Substitutions in a minibinder against a Massilia DUF2004 domain-containing protein

The target is a DUF2004 domain-containing protein from Massilia.

Target sequence: MEKTIPYFGAIDLALPNEYNEAIYSVDGREIDLSLAFFNAFEGEDGITEFSAVKDLDPAVLDRVARFMEELDSKIALAQAACIADFHANGEVRDTYIDHHLSEFSPEELAALIDGTDASLPVEERMLAKLHLCHIGLHPMPDESDGSFAMFDFTFGEDLTNYVVAVKFAEDGTIQSVDVES

Starting binder sequence: RRFFFNPRRYSMPEIFAIAKAAKRVIEENAGDAAVVERKRRFLENIEETLRRKYGPDSEDVDDLFRRLR

The two are predicted to dock like this:
């Protein structure tokens, strides 16, 4: 038995794939989407164990589909959260931007900020280049950090393994802005 | 070209546990070639992703896939 949801298409309810991919196309760009299904539980030794999801409750897919409604507005909220975090001297500025400013060659930095407002400080020119590359959905309830979705922002996956992750609750509220690798 | 698996969400012990769960599905569904192929591809994606993150010669990744067998 299958249930169809936006972007990801038909999902096998009996035995869904653990990791599902789709593409969101916006403004001539492609953003990777992912959807994960795992059951996590504490094993006898206190170590987290996993089992495959079987007989997926179709209500889980309804919650995913609902979250994916108005995706453009959530993307705008996530971008705004990165900018607010920067101005509050949070991880976007103090970890992501400062790290890359110290690590990029002059040539890499010049290429990144080319076309930005040259009257701005270099850090603000770099902030203007931070862009969404991936949205990951984790709708199963027993995952470690409890976030329903992660929006990953980067300078470019060819330039760095690090991302700024904006983590969302199911209701669309932002839970945190973190730097991850 | 694109990652199928996002390692930023899971620790190495959690990734091993995820891989073990996929292997159990293969064993339980040995007569369903489509399921077996999908899960084998998932395990290959995990290994490729981990070697990109931790290096192609990572002993920890070697140990993980040895223990998985």
């Amino acid at each position: 038995m299958e249930k169809t949801i936006p972007y990801f298409g038909a999902i096998d309810l009996a035995l869904p794939n653990e990791y599902n991919e789709a593409i969101y196309s916006v403004d001539g760009r492609e953003i990777d989407l992912s959807l994960a299904f795992f059951n996590a539980f504490e094993g006898e030794d206190g170590i987290t164990e996993f089992s495959a999801v079987k007989d997926l409750d179709p209500a889980v897919l309804d919650r995913v589909a609902r979250f994916m409604e108005e995706l453009d507005s959530k993307i705008a909220l996530a971008q705004a959260a990165c900018i607010a975090d920067f101005h509050a001297n949070g991880e976007v500025r103090d970890t992501y931007i400062d790290h890359h400013l110290s690590e990029f060659s002059p040539e890499e930095l010049a290429a990144l900020i080319d076309g930005t407002d040259a009257s701005l400080p270099v850090e603000e020119r770099m902030l203007a280049k931070l862009h969404l590359c991936h949205i990951g959905l984790h709708p199963m309830p027993d995952e470690s950090d409890g976030s329903f979705a992660m929006f990953d922002f980067t300078f470019g996956e060819d330039l760095t393994n690090y991302v700024v992750a904006v983590k969302f609750a199911e209701d669309g509220t932002i839970q945190s802005v973190d730097v991850e690798s | 070209r694109r990652f199928f698996f996002n390692p930023r969400r899971y620790s190495m012990p959690e990734i091993f546990a995820i891989a073990k769960a996929a292997k159990r599905v293969i064993e339980e569904n040995a007569g369903d070639a489509a399921v077996v192929e999908r899960k084998r591809r998932f395990l290959e994606n995990i290994e490729e992703t981990l070697r990109r993150k931790y290096g192609p010669d990572s002993e920890d990744v070697d140990d993980l896939f040895r223990r998985l067998r």

Every structure and binding outcome described here is a computational prediction, not a measurement.

Design 1. Glu14Asn/Lys39Asn ranks far lower than the starting binder, which remains the parent. In the parent, Glu14 in helix 1 rests against target Thr48 and Phe50, and Lys39 in helix 2 forms a salt bridge with target Glu18. Asparagine is shorter and uncharged, but the variant cannot be placed reliably, so neither substitution can be singled out.

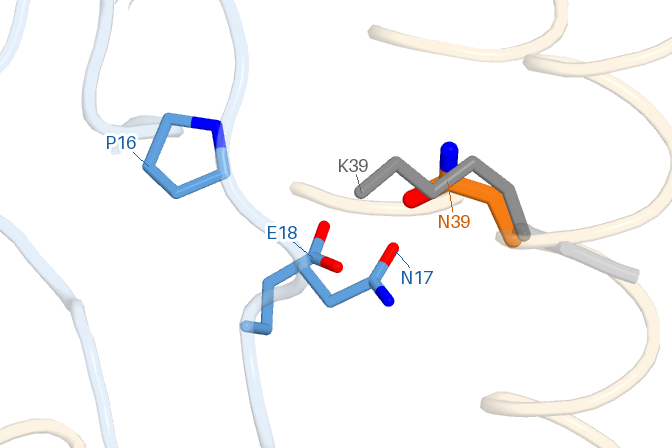
Lys39Asn overlaid on the parent's pose near target Pro16, Asn17 and Glu18, with the old side chain gray, the new one orange and target residues blue. The close-ups each come from a single predicted structure, whose polar contacts are dashed; the text goes by what most predictions agree on, which may be fewer bonds.

Design 2. Ile18Met/Val25Leu/Lys39Gly leaves predicted affinity about unchanged and is not kept. In helix 1, Met18 retains the contacts with target Phe38 and Phe50, while the longer Leu25 reaches target Ala52 as well as Leu15. Gly39 gives up the salt bridge to target Glu18, which suggests that this bridge is dispensable or offset by gains elsewhere.

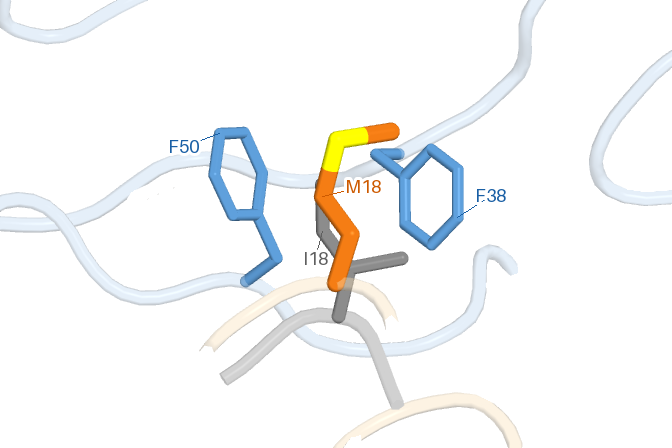
Ile18Met with target Phe38 and Phe50.

Design 3. Arg24Ser/Glu28Arg, both in helix 1, is a poorer predicted binder than the parent. Arg24 only grazes target Phe50 and Ser51, whereas Glu28 pairs with target Lys54. Placing arginine opposite that lysine is a plausible cause, although the variant's position on the target is uncertain.

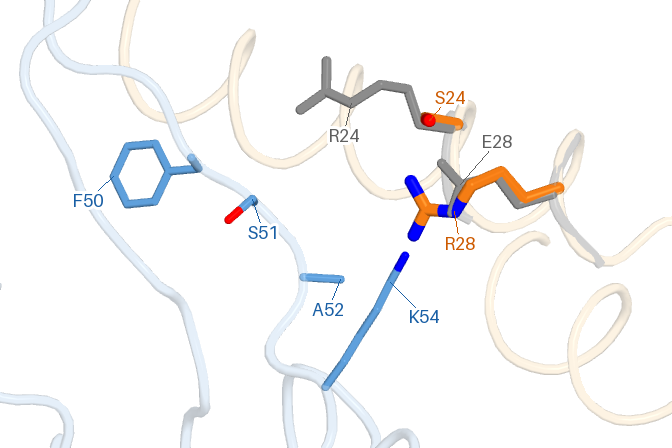
Arg24Ser/Glu28Arg overlaid on the parent's pose near target Phe50, Ser51, Ala52 and Lys54.

Design 4. Predicted affinity decreases with Arg2Val/Phe5Trp, in the binder's N-terminal loop. Valine cannot form the salt bridge that Arg2 makes with target Asp32, and tryptophan adds bulk where Phe5 brushes target Tyr19 and Phe38. Either could matter, and no dependable model of the complex emerges to separate them.

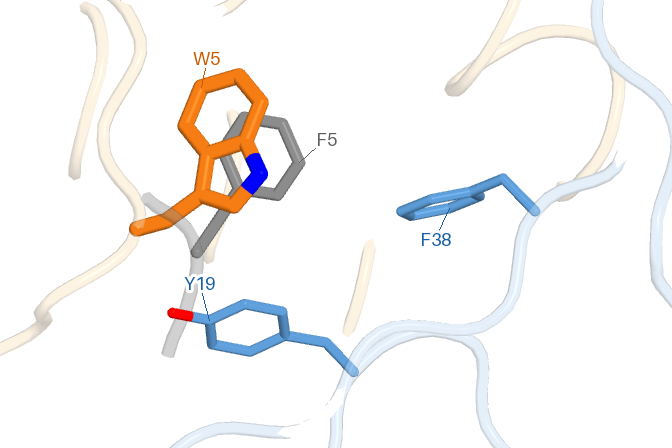
Phe5Trp overlaid on the parent's pose near target Tyr19 and Phe38.

Design 5. Arg9Val/Glu14Gln/Lys39Asn ranks level with the parent and is set aside. Val9, in the loop, still meets target His138 and trades a salt bridge with target Glu143 for nonpolar contact with Met150. Gln14 keeps target Phe50 but not Thr48, and Asn39 hardly reaches target Glu18. Since Asn39 is tolerated here, design 1 may have suffered from Asn14 or from the combination.

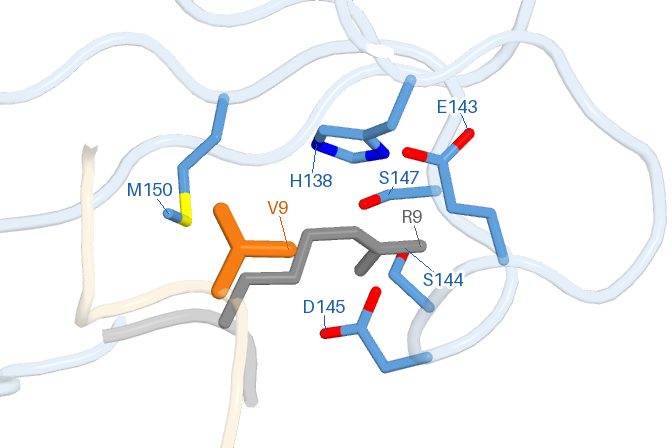
Arg9Val with target His138, Glu143, Asp145 and Met150.

Design 6. Arg9Asn/Phe42Asn is expected to be a weaker binder, and its bound position is unresolved. Besides removing the charge at position 9, it puts a small polar group in place of the helix 2 ring that lies against target Glu18, Tyr19 and Phe38. Design 5 manages without Arg9, so the lost ring is the likelier cause.

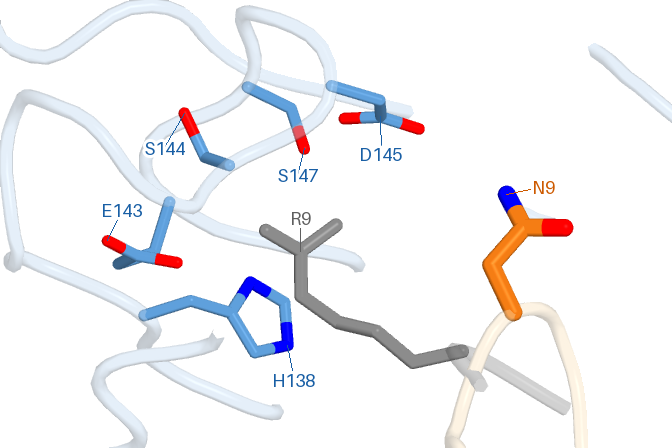
Arg9Asn with target His138, Glu143, Asp145 and Ser147.

Design 7. Tyr10Phe/Ala17Leu neither raises nor lowers predicted affinity appreciably, so the parent stands. Phe10, in the loop, keeps target Phe38 and exchanges Phe50 for Tyr19, Ala36 and His138. In helix 1, Leu17 presses on target Phe38, Phe50 and Ser51, where alanine made only slight contact. The binder settles differently and Ile18 loses target Phe50, so gains and losses may cancel.

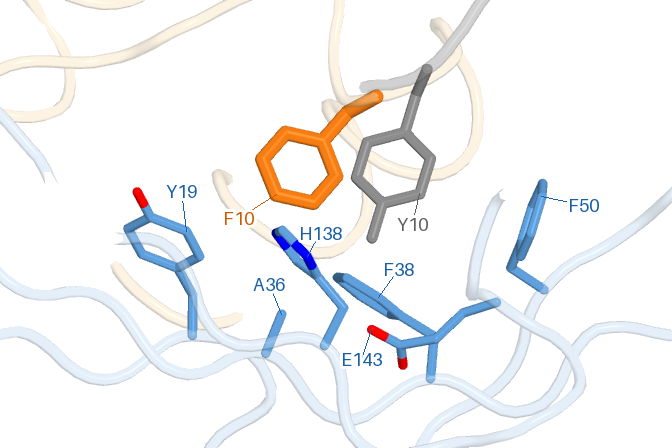
Tyr10Phe with target Tyr19, Ala36, Phe38, Phe50 and His138.

Design 8. Phe4His/Lys39Glu/Asp63Glu ranks far higher and becomes the parent. The substituted residues' own contacts do not explain this: His4 engages target Tyr19 less than Phe4 did, Glu39 puts a negative charge beside target Glu18, and position 63 in helix 3 stays off the interface. The loop, however, gains hydrogen bonds from Asn6 to target Asp152, Arg8 to the target Asn161 backbone, and Arg9 to target Ser147. Better seating of the loop may account for the gain.

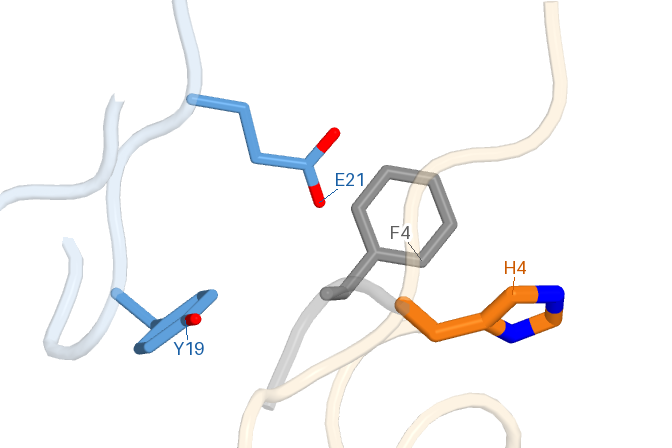
Phe4His with target Tyr19 and Glu21.

Design 9. His4Phe/Glu14Gln/Ile18Met is a much poorer predicted binder than the new parent. Gln14 and Met18 keep the same target partners, and Phe4 skims target Tyr19 and His134. Binder Asn6, however, loses its backbone hydrogen bond to target Tyr19 and its hold on His134. Gln14 and Met18 each appeared earlier in neutral designs, which points toward position 4 without isolating it.

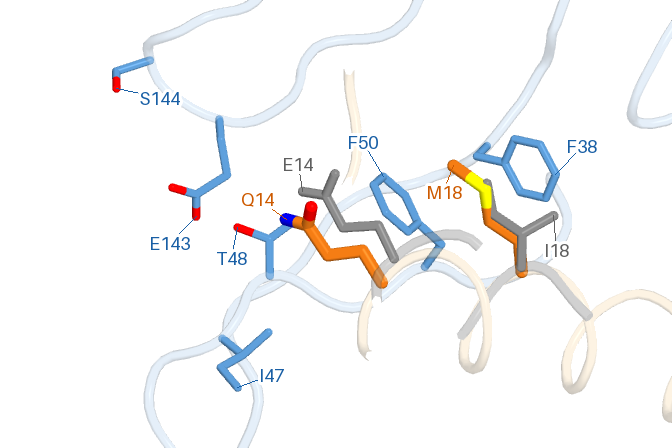
Glu14Gln/Ile18Met with target Phe38, Thr48 and Phe50.

Design 10. With Phe42Gly alone, predicted affinity decreases sharply, and the binder has no well-defined placement. The substitution deletes the ring that covers target Glu18, Tyr19 and Phe38, and glycine may also loosen helix 2. Together with design 6, this suggests that the aromatic patch on the target needs a large nonpolar partner.

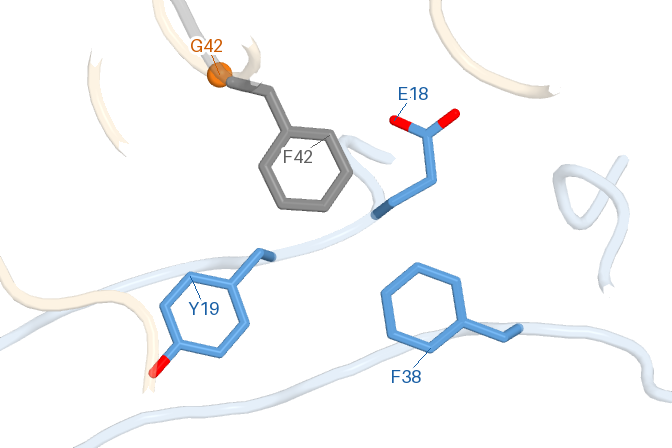
Phe42Gly with target Glu18, Tyr19 and Phe38.

Design 11. Phe5Ala/Arg38Lys ranks far below the parent. Ala5 loses the contact with target Tyr19. In helix 2, Arg38 hydrogen-bonds to target Asn17 and the backbone of Leu15 and Pro16, whereas Lys38 forms a salt bridge with target Glu18 instead. The binder moves, and Asn6 and Arg8 lose hydrogen bonds. Lysine probably cannot reproduce the bonding of arginine's broad guanidinium group, though the missing ring may matter too.

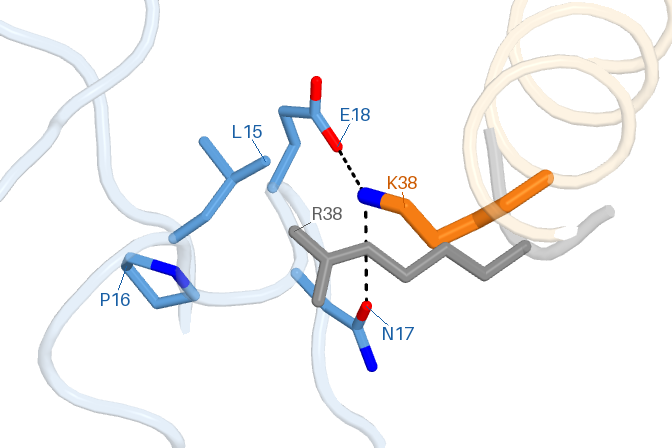
Arg38Lys with target Leu15, Pro16, Asn17 and Glu18.

Design 12. Asn29Tyr is a better predicted binder and is carried forward as the parent. Asn29, in helix 1, scarcely reaches target Leu15, while the tyrosine ring lies against it. Covering this nonpolar side chain on a target loop is the likely source of the improvement.

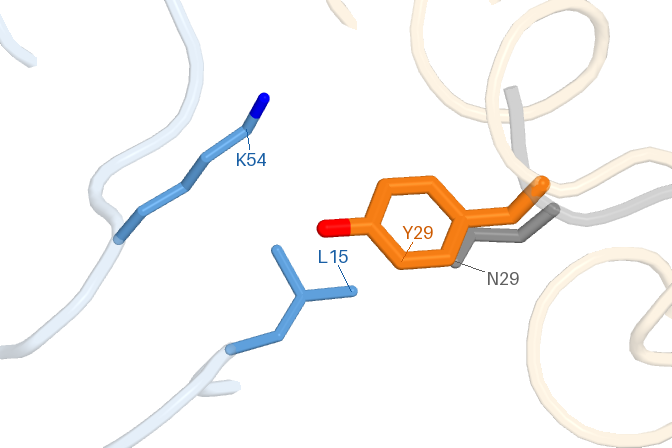
Asn29Tyr with target Leu15 and Lys54.

Design 13. Tyr10Trp/Arg24Asn/Tyr29Phe is expected to bind about as well as the parent and is not adopted. Trp10 adds target Tyr19 and Ala36 to Phe38 and Phe50, and Asn24 drops a marginal contact with target Phe50. Phe29 keeps target Leu15 and also meets Lys54, suggesting that the ring matters more than the hydroxyl at this position.

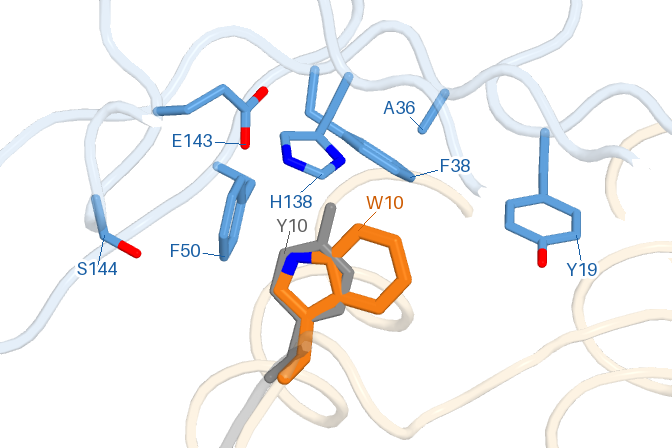
Tyr10Trp with target Tyr19, Ala36, Phe38 and Phe50.

Design 14. Predicted affinity decreases greatly with Ala22Glu/Glu39Gln/Lys53Tyr. Glu22, in helix 1, brings an acid against target Glu18, which alanine only brushed, while Gln39 replaces a like-charge pairing with a hydrogen bond to that residue. In helix 2, Tyr53 lies against target Asn161 and lacks the lysine's hydrogen bond to the backbone of target Ser181, the last residue. Crowding at position 22 and the lost bond are both plausible causes.

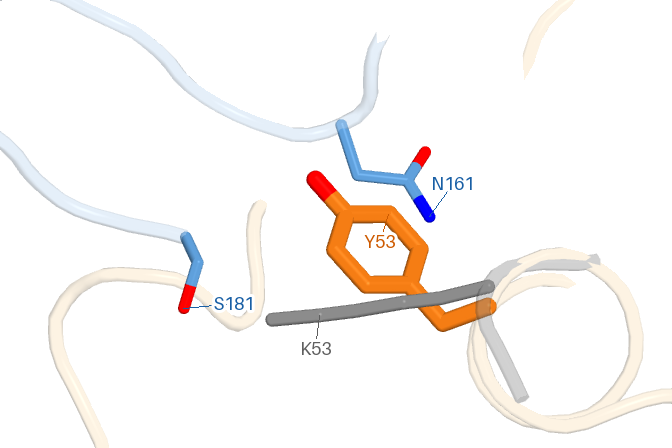
Lys53Tyr with target Asn161 and Ser181.

Design 15. Arg1Ile/Arg38Glu ranks lower than the parent. Ile1 forfeits a salt bridge with target Asp32. Glu38 makes only faint contact with target Asn17 and cannot donate the hydrogen bond that arginine gives to the target Leu15 backbone. As in design 11, a role for Arg38 is suggested, but a second substitution accompanies its loss.

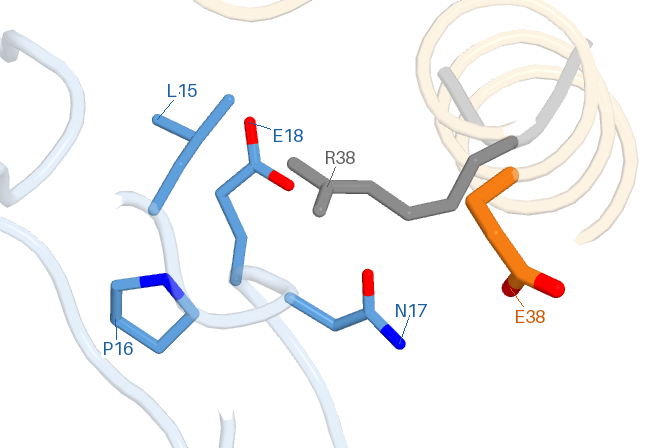
Arg38Glu with target Leu15, Pro16, Asn17 and Glu18.

Design 16. Ile18Phe is expected to be a far weaker binder. The ring meets target Phe38 and Phe50 just as isoleucine does, but other binder residues let go: Tyr10 loses target Phe38, Ala21 loses target Phe50, and Arg9 loses its hydrogen bond to target Ser147. The site seems too tight for a rigid ring, although flexible methionine was accommodated in design 2.

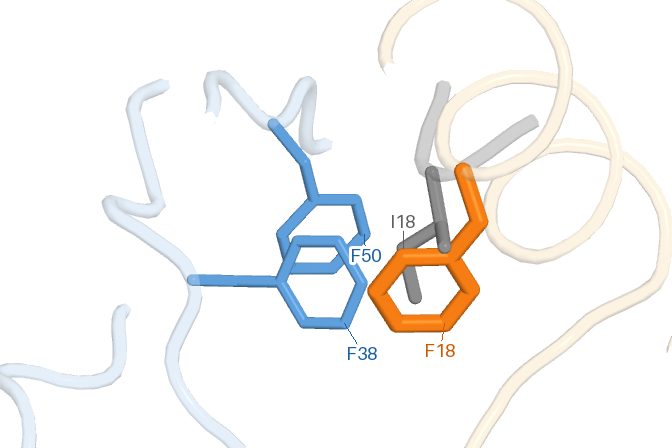
Ile18Phe with target Phe38 and Phe50.

Design 17. Predicted affinity increases with Ala17Gly/Thr49Ser, which becomes the parent. Ala17 sits against target Glu49 and Phe50, whereas Gly17 retains only a light touch on Phe50. Binder position 49, in helix 2, has no lasting contact with the target before or after. The contacts do not explain the gain, and neither substitution is tested alone.

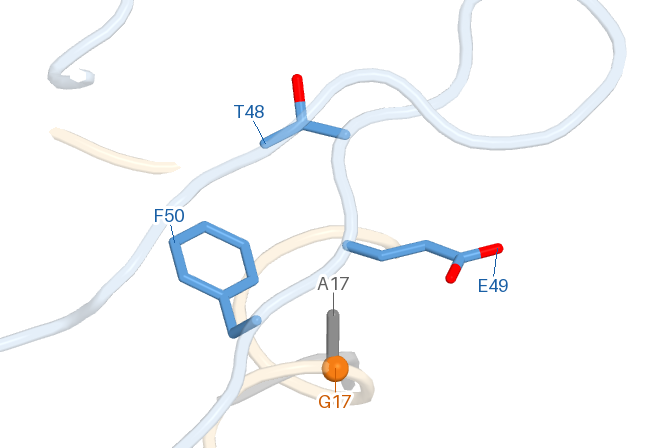
Ala17Gly with target Thr48, Glu49 and Phe50.

Design 18. Phe3Ile/Asn6Asp/Tyr10Phe is a poorer predicted binder than the parent. Ile3 touches target Glu21 and Asp32 but lacks the backbone hydrogen bond to Glu21, and Phe10 keeps target Phe38 and Phe50. Asp6 loses the hydrogen bonds to target Tyr19, His134 and Asp152, and sets its charge beside Asp152. Binder Arg8 now pairs with that aspartate and releases target Asn161. Disruption around position 6 is the most plausible cause.

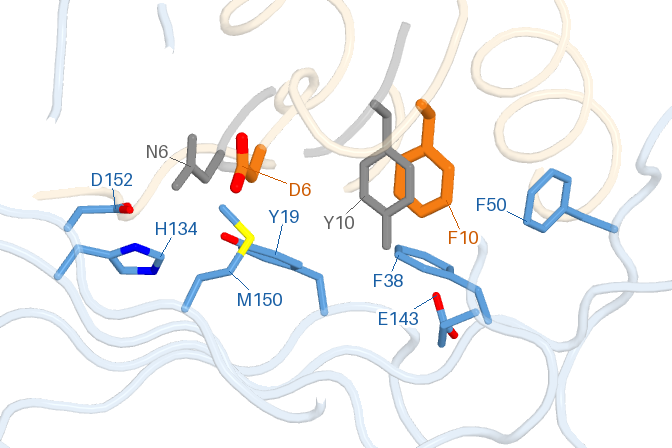
Asn6Asp/Tyr10Phe with target Tyr19, Phe38, Phe50, His134 and Asp152.

Design 17 is the best overall. It carries Phe4His/Ala17Gly/Asn29Tyr/Lys39Glu/Thr49Ser/Asp63Glu, ranks far higher than the starting binder and has a confidently predicted interface.

Final binder sequence: RRFHFNPRRYSMPEIFGIAKAAKRVIEEYAGDAAVVERERRFLENIEESLRRKYGPDSEDVDELFRRLR

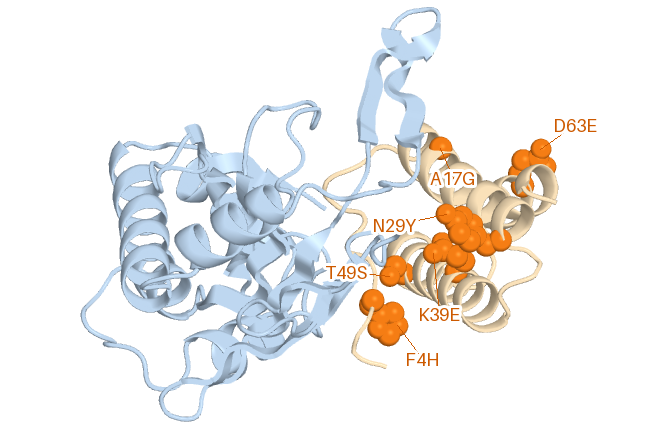
The final complex, with the target pale blue, the binder pale orange and side chains that differ from the start as orange spheres.

The predictions favor a binder that covers the target's Tyr19, Phe38 and Phe50 with well-fitted nonpolar side chains. The clearest evidence supports a large ring at binder position 42 and a medium aliphatic residue such as isoleucine at 18. Position 10 appears to accept different aromatics, and a ring at 29 is favored against target Leu15.

Around this patch, the favored designs rely on hydrogen bonds. The binder's loop runs along target Tyr19 and Glu21 through backbone bonds, with histidine at 4 and neutral Asn6 bonding to target His134 and Asp152. Arg38 holds the target loop from Leu15 to Asn17, Arg8 and Lys53 bond to the backbone of target Asn161 and Ser181, respectively, and Glu28 pairs with target Lys54. The case for these residues rests on combined substitutions and is less certain. A salt bridge from position 39 to target Glu18 appears unnecessary.

The predictions argue against removing the ring at 42 or adding one at 18. More tentatively, they disfavor replacing Arg38, or placing an acid at 6 or 22 or a base at 28. Added contacts alone do not ensure higher predicted affinity, particularly when they displace existing ones.